# Nanobody design against a bacterial MarR family protein

Target, a bacterial MarR family protein: MPSNERHWTFLTNHGHALVCISRDPDVRIRDIAELVGITERAAQSIVADLVEAGYVNRQRIGRRNRYEVNHDRPLRHELEADSRVGELLKVLQV

Starting nanobody (VHH): QLQLVESGGGLVQAGGSMRLSCAASGFISLYVVGWHRQAPGKQRELVAKILGGSTKYDDSVKGRFTISRDNTKNTVYLQMNSLKVEDTAVYYCAAWSPFREGGPSYWGQGTQVTVSS

Predicted starting complex, target first:
């Protein structure tokens, strides 16, 4: 049966961007944007949110950014706060 | 835009081996990359796919084919061993985002594999 159902995902765009960064610490903003299906401006804003909230450390190496995910940070929402980022990424086999 | 170019196809005797390569024009490590094949008169079908360290195979090739990736070369390989006449097909490399639905977004032009008895 061809699907015309409304499509949704369990993770937000922030969650998807975090997975991208976790799998490739050298990922570029344009690649995140294409993979997630959002604009480059939105991808830039999402990455900035992750850095400011302490989920991701960003380091300039030459002309590129390199990222490091802080696996020990608790998830952001109070419902989820007993779990760590590293546990989420492990469940997703990242 | 991501461009995919297959190589390595040709004529091989049954029981032989062949390795196909799929060179990408850009960053592919976060994409699902798959090999599909289309035999004469048949529909194109997924043979193998890879995402990260995870691989999946069609039952007809499991144990004989191995998909692998070299991210330093932006290249995905299909090692085909114990080839059979029924493996004869045009083989296509394809890529799609694991974060979006809709199947492959990028396709190569295909490479012919012919297995003779």
């Amino acid at each position: 049966m061809p699907s015309n159902e409304r499509h949704w995902t369990f993770l937000t765009n922030h969650g998807h961007a975090l997975v991208c960064i976790s799998r490739d610490p050298d990922v570029r903003i344009r690649d995140i944007a294409e993979l997630v299906g959002i604009t480059e401006r939105a991808a830039q804003s999402i990455v900035a949110d992750l850095v400011e909230a302490g989920y991701v450390n960003r380091q300039r190496i030459g002309r590129r950014n390199r990222y490091e995910v802080n696996h020990d940070r608790p998830l952001r929402h109070e419902l989820e706060a007993d779990s760590r980022v590293g546990e989420l990424l492990k469940v997703l086999q990242v | 835009q991501l461009q995919l170019v297959e190589s390595g196809g040709g004529l091989v005797q049954a029981g032989g081996s062949m390795r196909l390569s799929c060179a990408a024009s850009g960053f592919i490590s976060l994409y699902v990359v798959g090999w599909h094949r289309q035999a004469p008169g048949k529909q194109r079908e997924l043979v193998a796919k890879i995402l990260g360290g995870s691989t999946k195979y069609d039952d007809s090739v499991k144990g004989r084919f191995t998909i692998s990736r070299d991210n330093t070369k932006n290249t995905v390989y299909l090692q085909m061993n114990s080839l059979k006449v029924e493996d004869t097909a045009v083989y296509y490399c394809a890529a799609w985002s694991p974060f979006r639905e809709g199947g492959p977004s990028y396709w190569g032009q295909g490479t012919q594999v012919t297995v003779s008895s």

The site centres on a largely helical stretch of the target, where Val19, Cys20, Leu35 and Val36 offer nonpolar surface among the charged Arg23, Asp24 and Glu34. A loop supplies His7. Residues are numbered sequentially along each chain, not by an antibody scheme. All structures and outcomes here come from comparing computed models of the complex, and none is measured.

## Trial 1: Y31I

The starting design is the first incumbent. Y31I replaces a CDR1 tyrosine that hydrogen-bonds to target Glu34 and rests against Leu35. The variant underperforms by a wide margin in silico and has no reliably predicted pose. Isoleucine probably lacks the reach and flat surface of the ring.

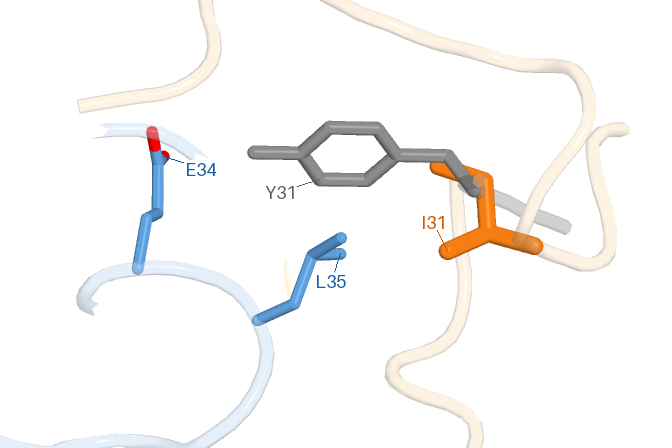
Y31I beside target Glu34 and Leu35, with the old side chain in gray, the new one in orange and the target's residues in blue. The close-ups each come from a single predicted structure, whose polar contacts are dashed; the text follows the consensus of the predictions, so the two can differ.

## Trial 2: E101N

E101N removes the charge from CDR3 Glu101, which touches and hydrogen-bonds to target His7. The computed result is level with the incumbent, which stays. Asn101 keeps both interactions, and binder Arg100 adds contact with target Gly37, so the negative charge appears dispensable.

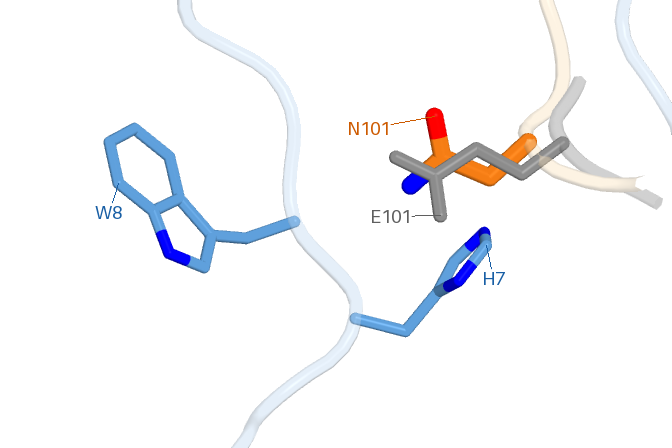
E101N with target His7 and Trp8.

## Trial 3: E101P

E101P puts proline in place of the same glutamate, the partner of target His7. The variant roughly matches the incumbent and is not kept. Pro101 lies against His7 without a hydrogen bond, suggesting that this bond contributes little. Binder Phe27 and Leu30 lose contact with target Asp31 and Val27, respectively.

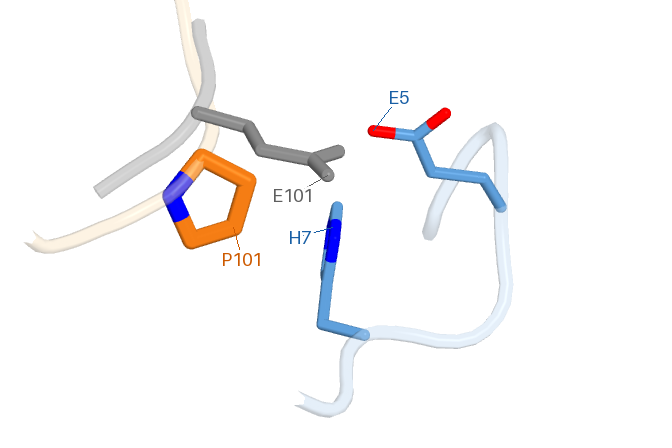
E101P with target Glu5 and His7.

## Trial 4: S97I

CDR3 Ser97 sits against target Leu35 and hydrogen-bonds to its backbone. With S97I, the design underperforms heavily in silico and cannot be placed on the target with confidence. Isoleucine has no hydroxyl for that bond, and its branched side chain may crowd a tight spot.

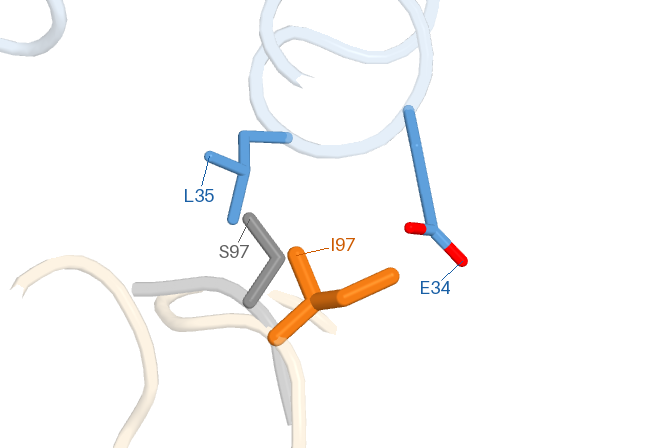
S97I with target Glu34 and Leu35.

## Trial 5: F27K and E101D

F27K replaces a CDR1 phenylalanine lying against target Asp24 and Asp31, while E101D shortens the side chain bonded to target His7. The pair outperforms the incumbent in silico, and both replacements carry forward.

Lys27 forms a salt bridge with target Asp24, Asp101 keeps the His7 interactions, and binder Arg100 reaches target Gly37. A positive charge plausibly suits this acidic patch better than a phenyl ring, though neither replacement is tested alone.

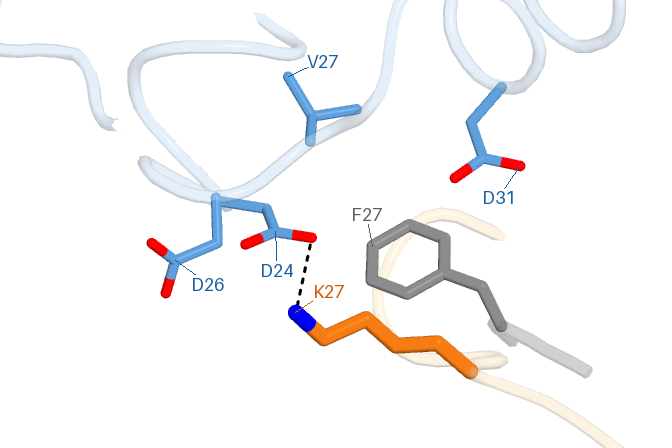
F27K with target Asp24, Asp26, Val27 and Asp31.

## Trial 6: S97L and R100L

Two CDR3 residues become leucine: Ser97, bonded to the backbone of target Leu35, and Arg100, which bonds to the backbones of Glu34 and Leu35 and touches Val36 and Gly37. In silico, the variant underperforms severely. No dependable pose emerges, perhaps because leucine side chains cannot hydrogen-bond to this stretch of backbone.

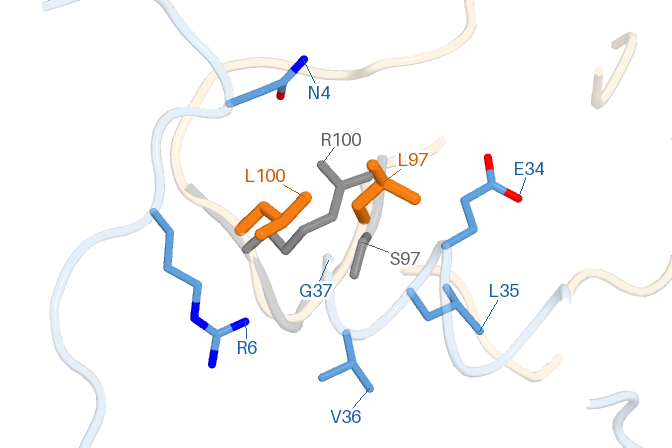
R100L and S97L with target Asn4, Arg6, Glu34, Leu35, Val36 and Gly37.

## Trial 7: K27I, Y31G and S97N

These replacements alter the binder's polar links to target Asp24, Glu34 and the Leu35 backbone, respectively. The combination greatly underperforms the incumbent in silico, and its placement is uncertain. Losing the charge, the ring and the small hydroxyl group could each contribute, but their effects cannot be separated.

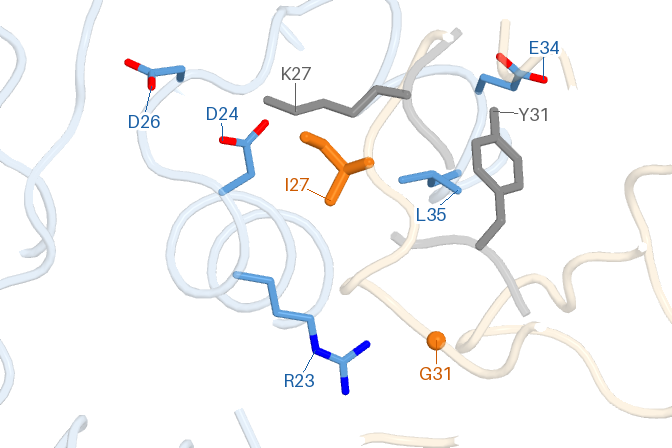
K27I and Y31G with target Arg23, Asp24, Asp26, Glu34 and Leu35.

## Trial 8: D101W

D101W puts a large aromatic where aspartate touches and hydrogen-bonds to target His7. This variant outperforms the incumbent in silico and takes its place. Trp101 still lies against His7 but now bonds to the backbone of target Trp8. The indole probably suits this loop by combining a broad packing surface with a hydrogen-bond donor.

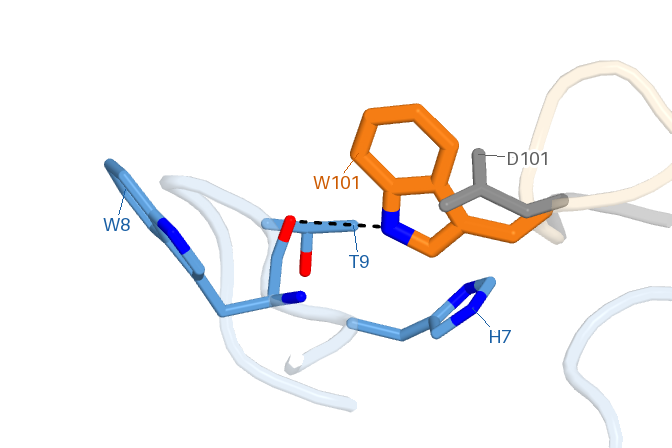
D101W with target His7, Trp8 and Thr9.

## Trial 9: Y31D

Y31D exchanges the tyrosine that engages target Glu34 and Leu35 for a short acid. The design underperforms sharply in silico, with no trustworthy pose. Loss of the ring is a likely cause, possibly compounded by repulsion from Glu34.

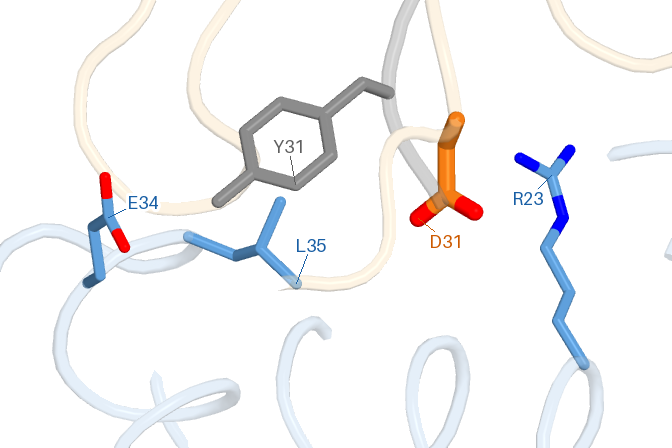
Y31D laid onto the earlier design's pose, with target Arg23, Glu34 and Leu35.

## Trial 10: R100E

In the incumbent, binder Arg100 runs along target Leu35, Val36 and Gly37, and R100E reverses its charge. The variant underperforms by a large margin in silico and has no convincing docked position. Glutamate may be repelled by target Glu34, and its side chain cannot donate hydrogen bonds to backbone carbonyls.

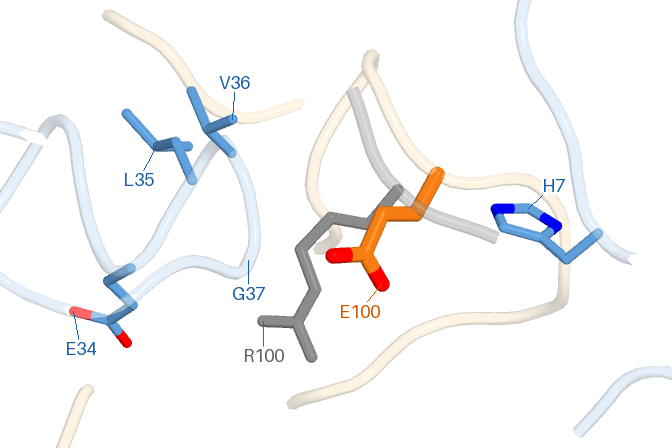
R100E with target His7, Glu34, Leu35, Val36 and Gly37.

## Trial 11: K27D, L51Q and S97G

K27D reverses the charge paired with target Asp24, L51Q changes a CDR2 leucine that grazes Arg23, and S97G removes the side chain at Leu35. Together they underperform markedly in silico, leaving the pose unresolved. Repulsion from Asp24 and loss of the serine hydroxyl are both plausible causes.

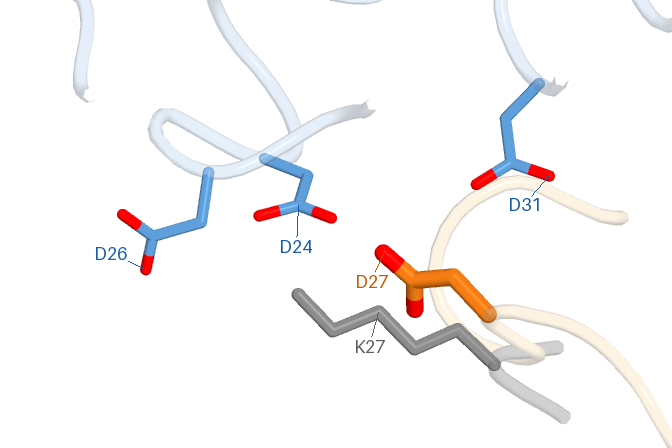
K27D with target Asp24, Asp26 and Asp31.

## Trial 12: L51Y

L51Y enlarges the leucine that only brushes target Arg23. The prediction is essentially unchanged, and the incumbent keeps Leu51. Tyr51 rests on Arg23 and hydrogen-bonds to it, so the contacts do not explain the lack of gain.

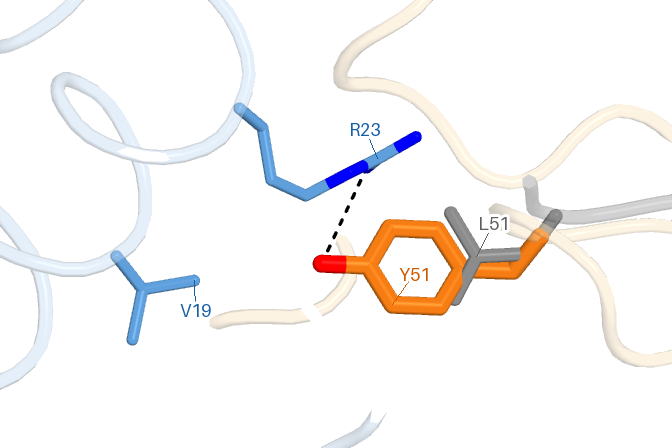
L51Y with target Val19 and Arg23.

## Trial 13: L51Y and S97F

L51Y, beside target Arg23, now accompanies S97F, which replaces the serine bonded to the target's Leu35 backbone. In silico, this pair underperforms the incumbent substantially.

Tyr51 touches Arg23, and Phe97 meets Glu34 and Leu35 without the backbone bond. Binder Phe99 shifts from target Leu35 to Val36, while binder Leu30 loses Arg23 and binder Arg100 loses Val36. Since L51Y alone is neutral, S97F is the likely cause, its bulk apparently displacing neighbouring contacts.

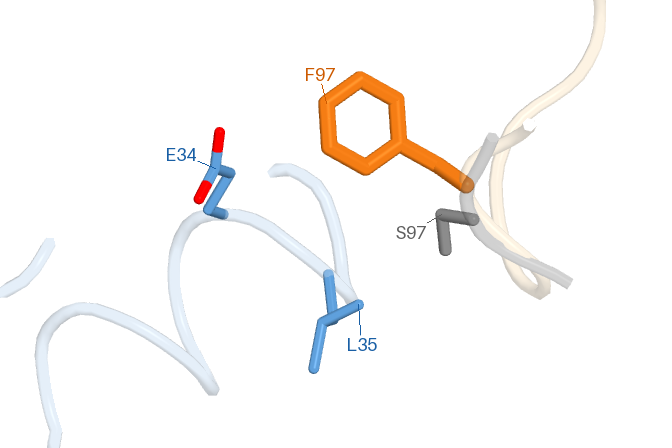
S97F with target Glu34 and Leu35.

## Trial 14: Y31W and Y106W

Binder Tyr31 and Tyr106 both hydrogen-bond to target Glu34, and Tyr31 also touches Leu35. With tryptophan at both positions, the design is on a par with the incumbent in silico and is not adopted.

Both indoles lie against Glu34 without hydrogen bonds, and Trp31 retains Leu35. Elsewhere in the binder, Arg100 gains a bond to the target's Leu35 backbone, Trp101 gains packing against Trp8, and Leu30 loses Cys20. Aromatic surface may therefore matter more than the hydroxyl at position 31.

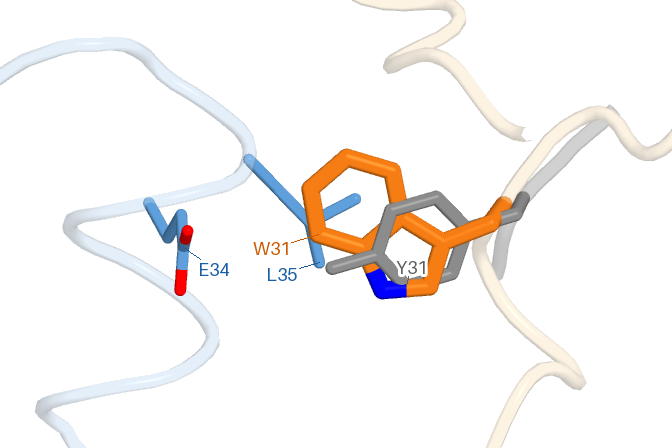
Y31W with target Glu34 and Leu35.

## Trial 15: S29G, S54R and S105D

The replaced serines sit in CDR1, CDR2 and CDR3, respectively, and none has a consistent target contact. The variant outperforms the incumbent in silico, so all three replacements carry forward.

Gly29 only grazes target Arg23, Arg54 brushes Leu92 and Gln93, and Asp105 has no stable partner. Binder Arg100 gains a bond to the target's Leu35 backbone, and Trp101 gains packing against target Trp8. Both gains also appear in trial 14 without net benefit, so the contacts do not clearly explain this result.

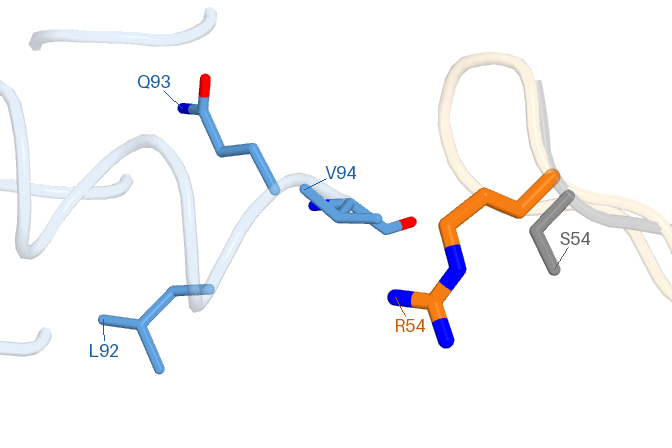
S54R with target Leu92, Gln93 and Val94.

## Trial 16: L51D, R54M and W101Y

Binder Leu51 lightly touches target Arg23, Arg54 skims Leu92 and Gln93, and Trp101 lies against His7 and Trp8, bonding to the latter's backbone. With L51D, R54M and W101Y, the design underperforms in silico and is not kept.

Asp51 forms a salt bridge with Arg23, Met54 rests on Gln93, and Tyr101 keeps the tryptophan's contacts while adding target Thr9. These contacts do not account for the decline, and no single replacement can be blamed.

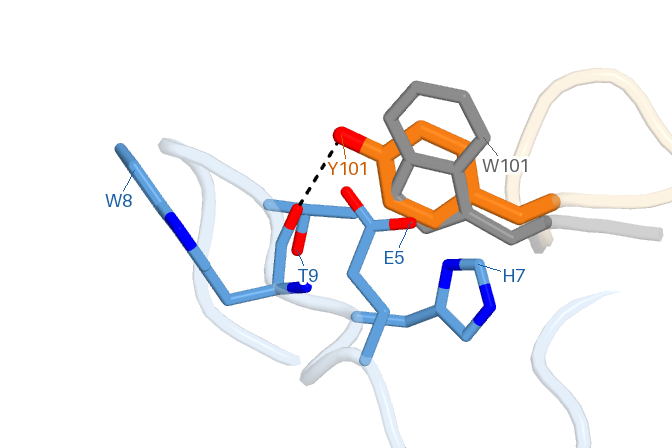
W101Y with target Glu5, His7, Trp8 and Thr9.

## The resulting design

The best design comes from trial 15 and far outperforms the start in silico. Relative to the start, it carries F27K, S29G, S54R, E101W and S105D. Its interface is confidently predicted, although framework Arg69 sits near the like charge of target Arg23.

Final sequence: QLQLVESGGGLVQAGGSMRLSCAASGKIGLYVVGWHRQAPGKQRELVAKILGGRTKYDDSVKGRFTISRDNTKNTVYLQMNSLKVEDTAVYYCAAWSPFRWGGPDYWGQGTQVTVSS

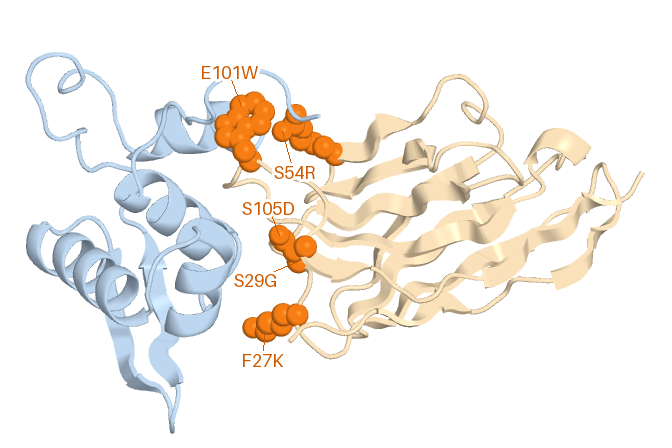
The whole final complex, with the target in pale blue, the binder in pale orange and side chains that differ from the start as orange spheres.

## What this target wants from a binder

The predictions favor a binder organized around target Glu34 and Leu35, with an aromatic at position 31, a small hydrogen-bonding serine at 97 and arginine at 100. Binder Tyr106 also engages Glu34, and tryptophan appears tolerated there. Binder Leu30 and Phe99 cover the nonpolar surface around target Cys20 and Leu35, though neither is varied.

At the edges, the models favor tryptophan at 101 against target His7 and Trp8, and probably lysine at 27 opposite Asp24. Gly29, Arg54 and Asp105 are supported only as a set.

The predictions argue against bulky residues at 97, nonaromatic residues at 31 and a negative charge at 100. Extra contacts between position 51 and target Arg23 bring no predicted gain in the variants tried.